User: What surface does this nanobody cover on its target, the 4-fold beta flower domain-containing protein from Chloroflexota?

Expert: The site in question is a patch of strands and adjoining loops, mixing hydrophobic, polar and acidic side chains. Nothing here has been made or tested: structures and outcomes alike are predictions.

User: Here is the target: MRGLIDRKGEQIGYFVGDKLYTMDGEYTGRLEGEYIVNLAGERVWRVVGQGVYSLDQSETIGYISGAPLEHDD

And the starting nanobody: QVQLQESGGGTVQPGGSLKLSCSAAPELLGYRSFAGWFRQAPGQEREFVAGIRGLGNLTYYADSVKGRFTISRDNAMNAVYLQMNSVKAEDTAVYYCAAGRGLRRPYEASAMEYWGQGTQVTVSS

Backbone model:
């Protein structure tokens, strides 16, 4: 699974397929085309390559990376 | 130490509106955090009212306020708001702003790491 990493290098969420989850496992959005959308279907961020930006691209939010392992037993 | 400061409390007539504000330190409104409002009326337990997560602006409402109250946040102002419409006598309570990291269920008081001092809302004729 792929992590959503902010500008400070902190993982703030993760993807399972195209679905975006909070770090405590709540479904909160999805990757849809070039955008991350929330559960209301509103575009919240633009995705370019691995980079994640505000909709007007004035701010870098972070990036989508290869996932750290999230399983544990 | 992070601070939360509520404002906007007061007296309002039944059916009226009131907007509560919570000013928070910037780190409390990050994408991993949850902020919200709880209330406590005399002789009752503190109860969840509304909450909002940073990532996705996911909102939560107690059934008793759904359709009447709206929670929102403003990143530029580092603030969380509770718009209270169509208020009823049972909305009379001390309202507390609270925040924490979203590692637990966001509507449980035990998940909150920081609390404001409270602001009184009184619904009276």
């Amino acid at each position: 699974m792929r992590g959503l990493i902010d500008r400070k290098g902190e993982q703030i969420g993760y993807f399972v397929g195209d679905k975006l989850y909070t770090m405590d496992g709540e479904y909160t959005g999805r990757l849809e085309g070039e955008y991350i959308v929330n559960l209301a279907g509103e575009r919240v961020w633009r995705v370019v390559g691995q980079g994640v930006y505000s909709l007007d691209q004035s701010e870098t939010i972070g990036y989508i990376s290869g996932a750290p392992l999230e399983h544990d037993d | 130490q992070v601070q939360l400061q509520e404002s906007g409390g007061g007296t309002v007539q039944p059916g009226g509106s009131l907007k509560l504000s919570c000013s928070a330190a910037p780190e409390l409104l990050g994408y991993r955090s949850f902020a919200g409002w709880f209330r406590q009326a005399p002789g009752q337990e503190r109860e969840f009212v509304a909450g909002i997560r940073g990532l996705g602006n996911l909102t939560y409402y107690a059934d008793s306020v759904k359709g009447r109250f709206t929670i929102s946040r403003d990143n530029a102002m580092n603030a969380v708001y509770l718009q209270m419409n169509s208020v009823k006598a049972e909305d009379t309570a001390v309202y507390y702003c609270a925040a924490g990291r979203g590692l637990r269920r966001p509507y449980e008081a035990s998940a909150m790491e920081y609390w404001g001092q409270g602001t009184q809302v009184t619904v009276s004729s």

Numbering runs sequentially along each chain, with no antibody scheme. Each step mutates the parent, the best binder so far. What does asparagine in place of Leu58 do, in CDR2?

Expert: It is favored by the calculation and enters the parent. The start has no reliable docked position, whereas Asn58 hydrogen-bonds to the target's Thr28 and to the backbone of Thr28 and Leu39, while resting against Leu39. An amide can donate and accept hydrogen bonds, unlike leucine's side chain, which probably anchors the loop.

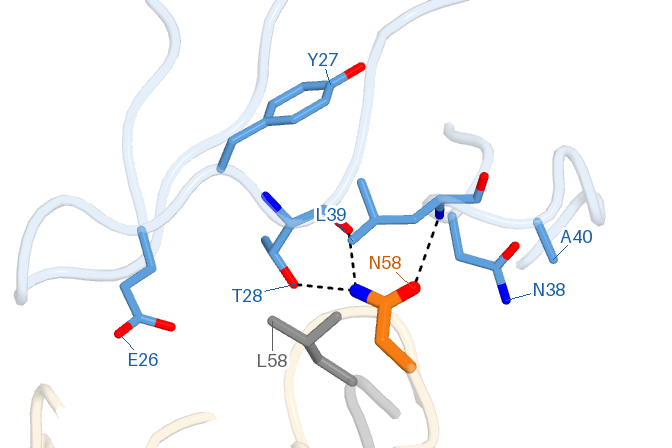
Asparagine in place of Leu58 near target Thr28 and Leu39, with the old side chain gray, the new one orange and target residues blue. Only one of the repeated predictions is pictured each time, with dashes for its possible hydrogen bonds; the text follows the consensus of the predictions, so the two can differ.

User: What about isoleucine in place of Leu28, serine in place of Arg53 and phenylalanine in place of Met112?

Expert: The set is strongly disfavored, leaving no dependable pose. Of these, only Arg53 has steady contacts, lying against target Thr22 and forming a salt bridge with Glu26. Short, neutral serine cannot replace that bridge, a plausible cause.

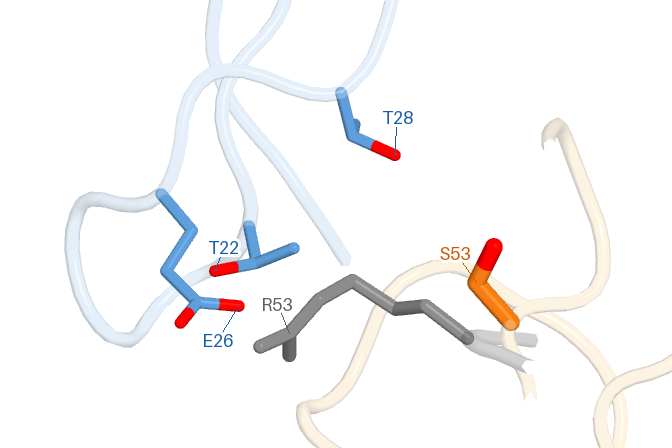
Serine in place of Arg53, with target Thr22, Glu26 and Thr28.

User: And leucine in place of Tyr31, asparagine in place of Leu55 and tyrosine in place of Leu103?

Expert: These are predicted to be very harmful, and the docking becomes uncertain. In the parent, CDR1's Tyr31 covers target Ile12, Trp45 and Ile61, while CDR2's Leu55 meets Ile12, Leu20, Thr28 and Trp45. Shrinking one and making the other polar may weaken this hydrophobic cluster. Leu103 binds target Asp24 through its backbone.

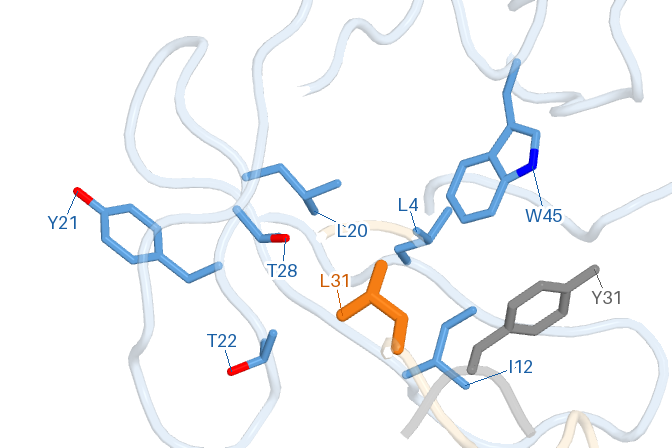
Leucine in place of Tyr31, with target Ile12, Leu20 and Trp45.

User: Tryptophan in place of Tyr31, lysine in place of Arg53 and valine in place of Gly56?

Expert: The combination is computed to be unfavorable. Trp31 gains target Asp6 but loses Ile61, and Lys53 keeps the Glu26 bridge but leaves Thr22. Val56 trades glycine's backbone hydrogen bond to Asn38 for packing on Thr28, Asn38, Val44 and Trp45. The binder's Arg32 also stops packing against Glu10 and Ile12, and Leu55 loses its backbone bond to Thr28, so the losses may outweigh the gains.

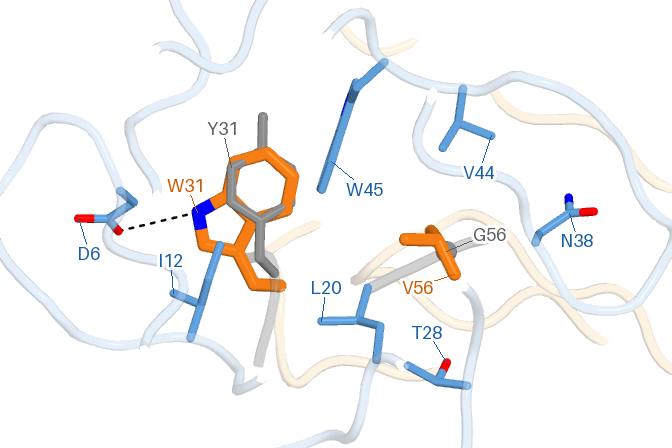
Valine in place of Gly56 and tryptophan in place of Tyr31, with target Asp6, Ile12, Val44 and Trp45.

User: Isoleucine in place of Tyr31, glutamine in place of Arg101 and serine in place of Gly102?

Expert: The calculation heavily disfavors them and finds no convincing pose. Besides removing the ring at 31, they remove the charge that CDR3's Arg101 pairs with target Glu10. Gly102 only grazes target Asp24.

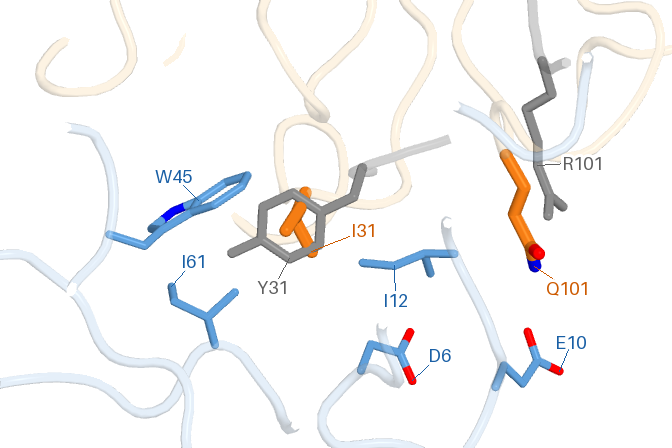
Isoleucine in place of Tyr31 and glutamine in place of Arg101, with target Glu10, Ile12 and Trp45.

User: Isoleucine in place of Tyr31 again, with glutamate in place of Gly56 and asparagine in place of Gly102?

Expert: This is predicted to be very harmful, with no settled placement. Gly56 bonds to target Asn38 beside hydrophobic residues, where a charge could be costly, though no mutation is isolated here.

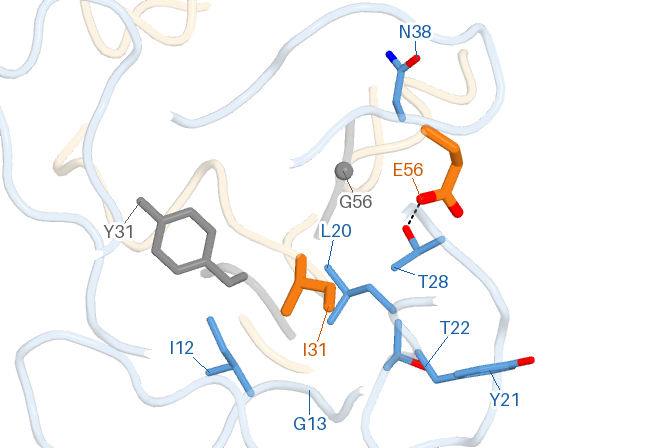
Isoleucine in place of Tyr31 and glutamate in place of Gly56, with target Ile12, Leu20 and Asn38.

User: Isoleucine in place of Tyr31, histidine in place of Asn58 and arginine in place of Leu103?

Expert: These are disfavored, and the pose is unreliable. Histidine may not reproduce Asn58's hydrogen bonds to target Thr28 and Leu39, but either other mutation could contribute.

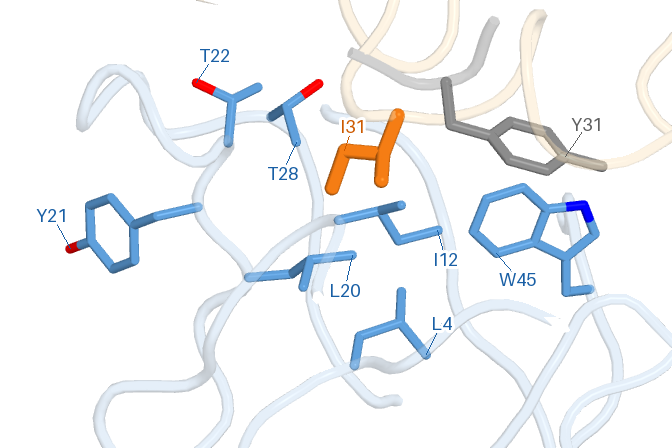
Isoleucine in place of Tyr31, with target Ile12, Thr22 and Trp45.

User: Glycine in place of Asn57, alone?

Expert: It is computed to be unfavorable. Asn57 merely brushes target Asn38, and glycine makes no lasting contact. However, the binder's Gly56 loses its bond to Asn38 and Arg32 its packing on Glu10, perhaps because consecutive glycines loosen CDR2.

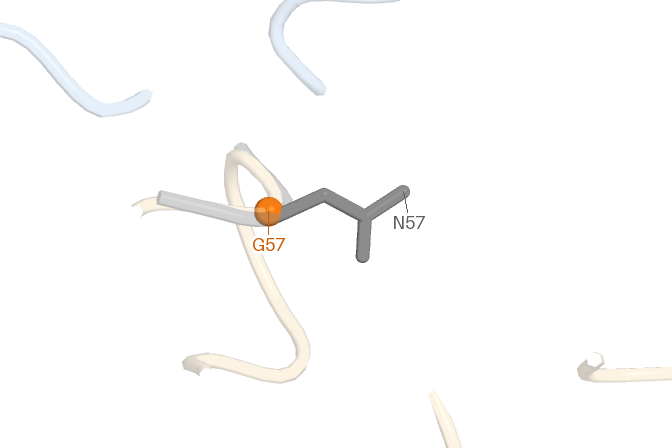
Glycine in place of Asn57, with the old binder overlaid on the new pose and no target residue near enough to draw.

User: Tyrosine in place of Arg32, leucine in place of Tyr60 and asparagine in place of Arg101?

Expert: They are strongly disfavored, and no clear pose emerges. Both arginines form salt bridges with target Glu10, and Arg32 also lies against Ile12 and Met23. Leaving Glu10 without either partner seems likelier to matter than changing Tyr60, which hardly reaches target Leu39.

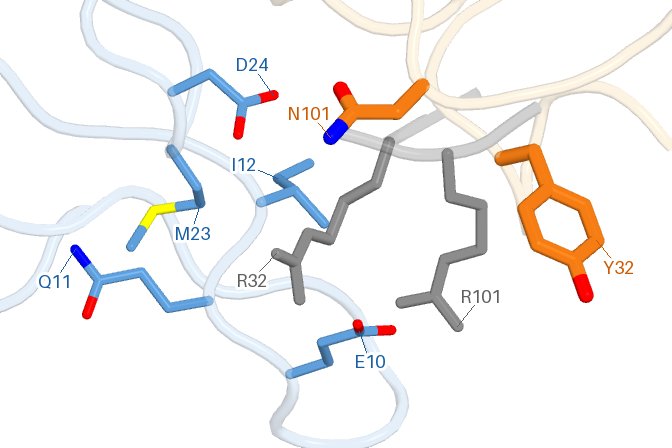
Tyrosine in place of Arg32 and asparagine in place of Arg101, overlaid on the parent's pose near target Glu10, Ile12 and Met23.

User: Leucine in place of Tyr31, valine in place of Leu55 and glutamine in place of Gly56?

Expert: The prediction is very harmful, with the binder's position left in doubt. Two side chains covering target Ile12 and Trp45 shrink while a polar one arrives alongside, which could leave that patch poorly covered.

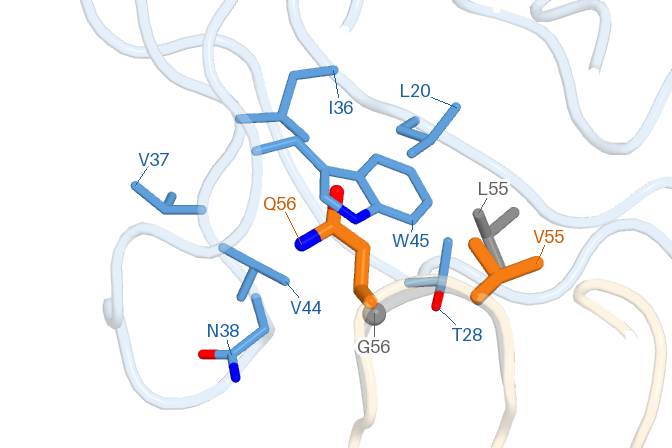
Valine in place of Leu55 and glutamine in place of Gly56, with target Leu20, Asn38 and Trp45.

User: Phenylalanine in place of Leu29, in CDR1?

Expert: It is computed to be highly unfavorable, and the pose is no longer trustworthy. Leu29 has no steady target contact, so contacts do not explain this.

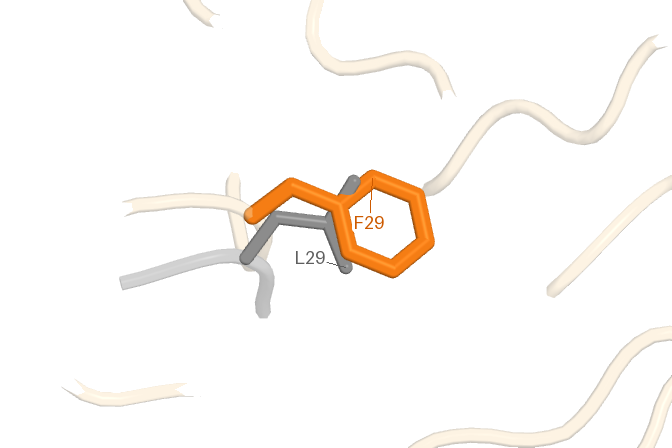
Phenylalanine in place of Leu29, overlaid on the parent's pose, with no target residue near enough to draw.

User: Phenylalanine in place of Tyr31, proline in place of Arg32 and arginine in place of Asn58?

Expert: The calculation strongly disfavors these and cannot place the binder securely. The ring at 31 survives, but proline removes a bridge to target Glu10 and constrains the backbone, while arginine may be too long for Asn58's bonds around target Thr28.

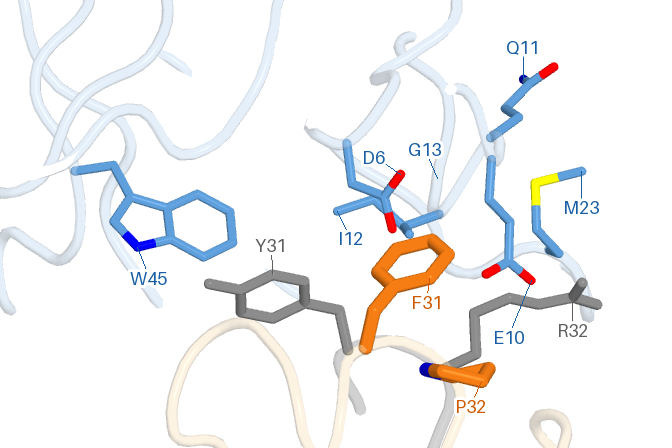
Phenylalanine in place of Tyr31 and proline in place of Arg32, with target Glu10, Ile12 and Trp45.

User: What does isoleucine in place of Tyr31 do by itself?

Expert: It is predicted to be harmful. Ile31 still meets target Ile12 and Trp45 but misses Ile61, and the binder's Gly56 loses its bond to Asn38. Tyrosine's reach appears useful. The penalty is smaller than in two of the earlier sets containing this mutation, suggesting that their other changes also cost something.

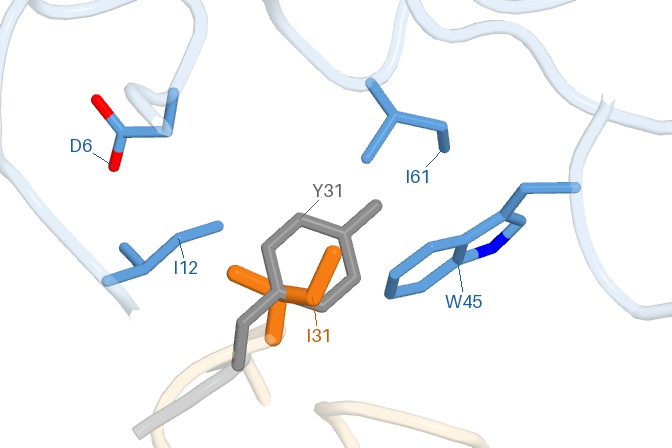
Isoleucine in place of Tyr31, with target Ile12, Trp45 and Ile61.

User: Asparagine in place of Arg53, glutamine in place of Gly56 and leucine in place of Asn57?

Expert: This CDR2 set is heavily disfavored, with no credible docking. It removes Arg53's charge beside target Glu26 and alters both residues near target Asn38, and those effects cannot be separated.

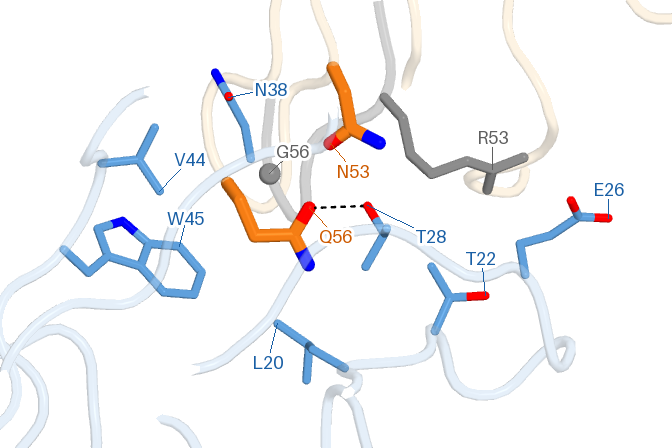
Glutamine in place of Gly56 and asparagine in place of Arg53, with target Thr22, Glu26 and Asn38.

User: Glutamate in place of Tyr31, phenylalanine in place of Leu55 and phenylalanine in place of Tyr60?

Expert: They are computed to be very unfavorable, and the pose is undetermined. Glutamate would bring charge to the target's hydrophobic Ile12 and Trp45, and a ring may crowd the space Leu55 fills.

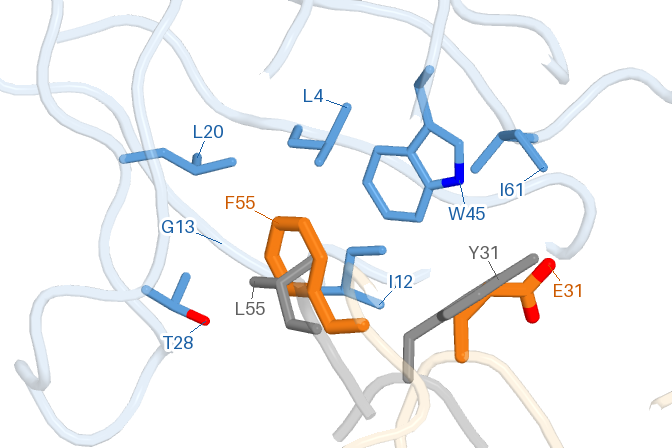
Phenylalanine in place of Leu55 and glutamate in place of Tyr31, with target Ile12, Leu20 and Trp45.

User: Phenylalanine in place of Leu29, leucine in place of Gly56 and glycine in place of Asn57?

Expert: Together they are predicted to be helpful, and all three join the parent. Leu56 exchanges glycine's backbone bond for packing on target Leu20, Thr28, Ile36, Asn38, Val44 and Trp45, extending to Leu20 and Ile36, which valine did not touch. The binder's Tyr31 shifts from Ile61 to Asp6, Leu55 releases Leu20, and Arg32 packs less on Glu10. Phe29 and Gly57 make no steady contact and are each disfavored alone, so Leu56 is the likely driver, though it is never tried separately.

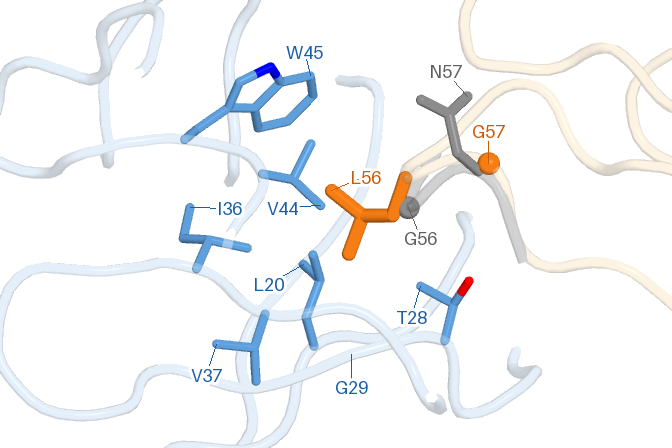
Leucine in place of Gly56 and glycine in place of Asn57, with target Leu20, Ile36, Val44 and Trp45.

User: Serine in place of Glu108, proline in place of Ala109 and phenylalanine in place of Met112?

Expert: The calculation favors this CDR3 set, which is carried forward. None of these positions holds a target contact before or after, so the cause is unclear. Proline might stiffen the loop, and dropping a negative charge might suit an acidic target.

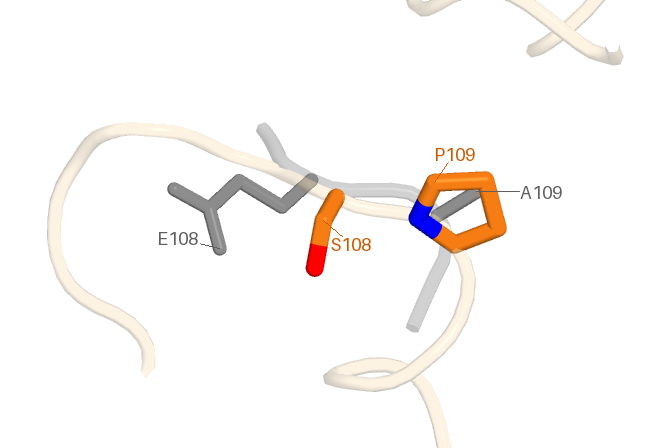
Serine in place of Glu108 and proline in place of Ala109, with no target residue near enough to draw.

User: Valine in place of Phe34, aspartate in place of Gly102 and phenylalanine in place of Tyr107?

Expert: These are computed to be favorable and enter the parent. Position 34 stays clear of the target, and Asp102 skims Thr22 as well as the Asp24 that glycine grazes. Hydrogen bonds to target Glu26 from the binder's Tyr107 and Tyr60 both disappear, so the contacts do not account for the gain.

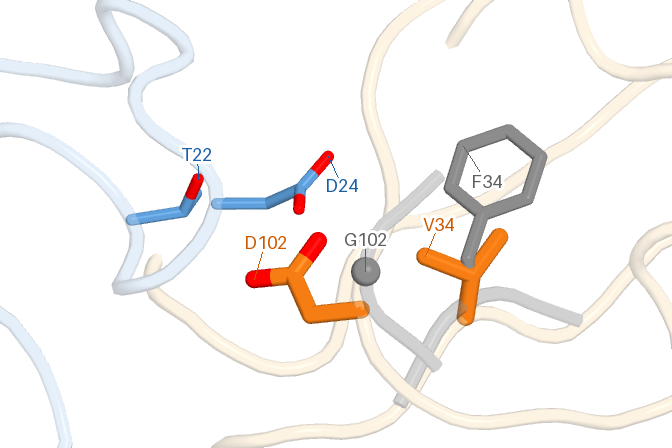
Aspartate in place of Gly102 and valine in place of Phe34, with target Thr22 and Asp24.

User: Glutamine in place of Arg104?

Expert: It is predicted to be harmless but no improvement, so the parent keeps arginine. Both residues lie against target Asp24 and bond to it through their backbone, and glutamine adds a hydrogen bond to Asp24's backbone. Positive charge seems dispensable here.

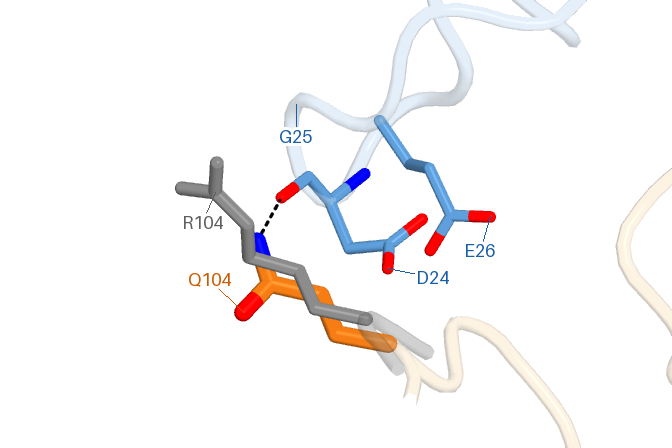
Glutamine in place of Arg104, with target Asp24, Gly25 and Glu26.

User: Which design is best overall?

Expert: The parent carrying Phe29, Val34, Leu56, Gly57, Asn58, Asp102, Phe107, Ser108, Pro109 and Phe112. It is strongly favored over the start and has a confidently predicted interface.

Its sequence is: QVQLQESGGGTVQPGGSLKLSCSAAPELFGYRSVAGWFRQAPGQEREFVAGIRGLLGNTYYADSVKGRFTISRDNAMNAVYLQMNSVKAEDTAVYYCAAGRDLRRPFSPSAFEYWGQGTQVTVSS

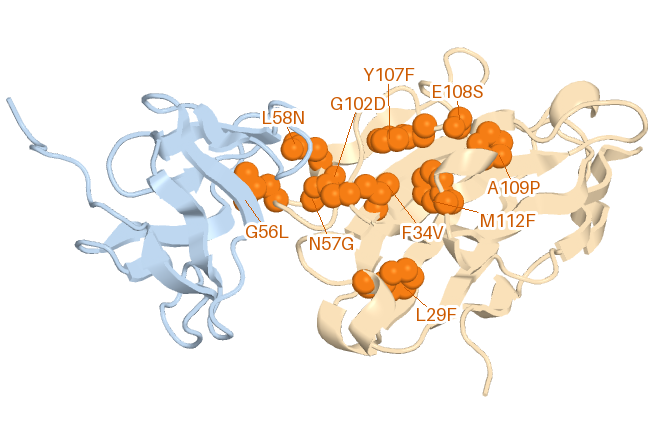
The whole final complex, target pale blue and binder pale orange, with side chains that differ from the start as orange spheres.

User: So what does this target want from a binder?

Expert: The predictions favor a hydrophobic center with polar anchors around it. The binder's Tyr31, Leu55 and Leu56 cover the target patch around Ile12, Leu20, Ile36, Val44, Trp45 and Ile61, and the compact amide of Asn58 bonds to Thr28 and Leu39. At the acidic loops, the binder's Arg32 and Arg101 pair with Glu10, Arg105 pairs with Glu26, and Arg53 rests on Thr22 and Glu26. Position 104 holds Asp24 through its backbone and accepts arginine or glutamine.

The calculations argue against isoleucine at 31. Less certainly, since the mutations come in groups, they disfavor other replacements at 31, 55 and 58, polar side chains at 56, and removing the charges at 32, 53 or 101. Mutations away from the interface are best judged in context, as Phe29 and Gly57 are disfavored singly yet belong to the best predicted design.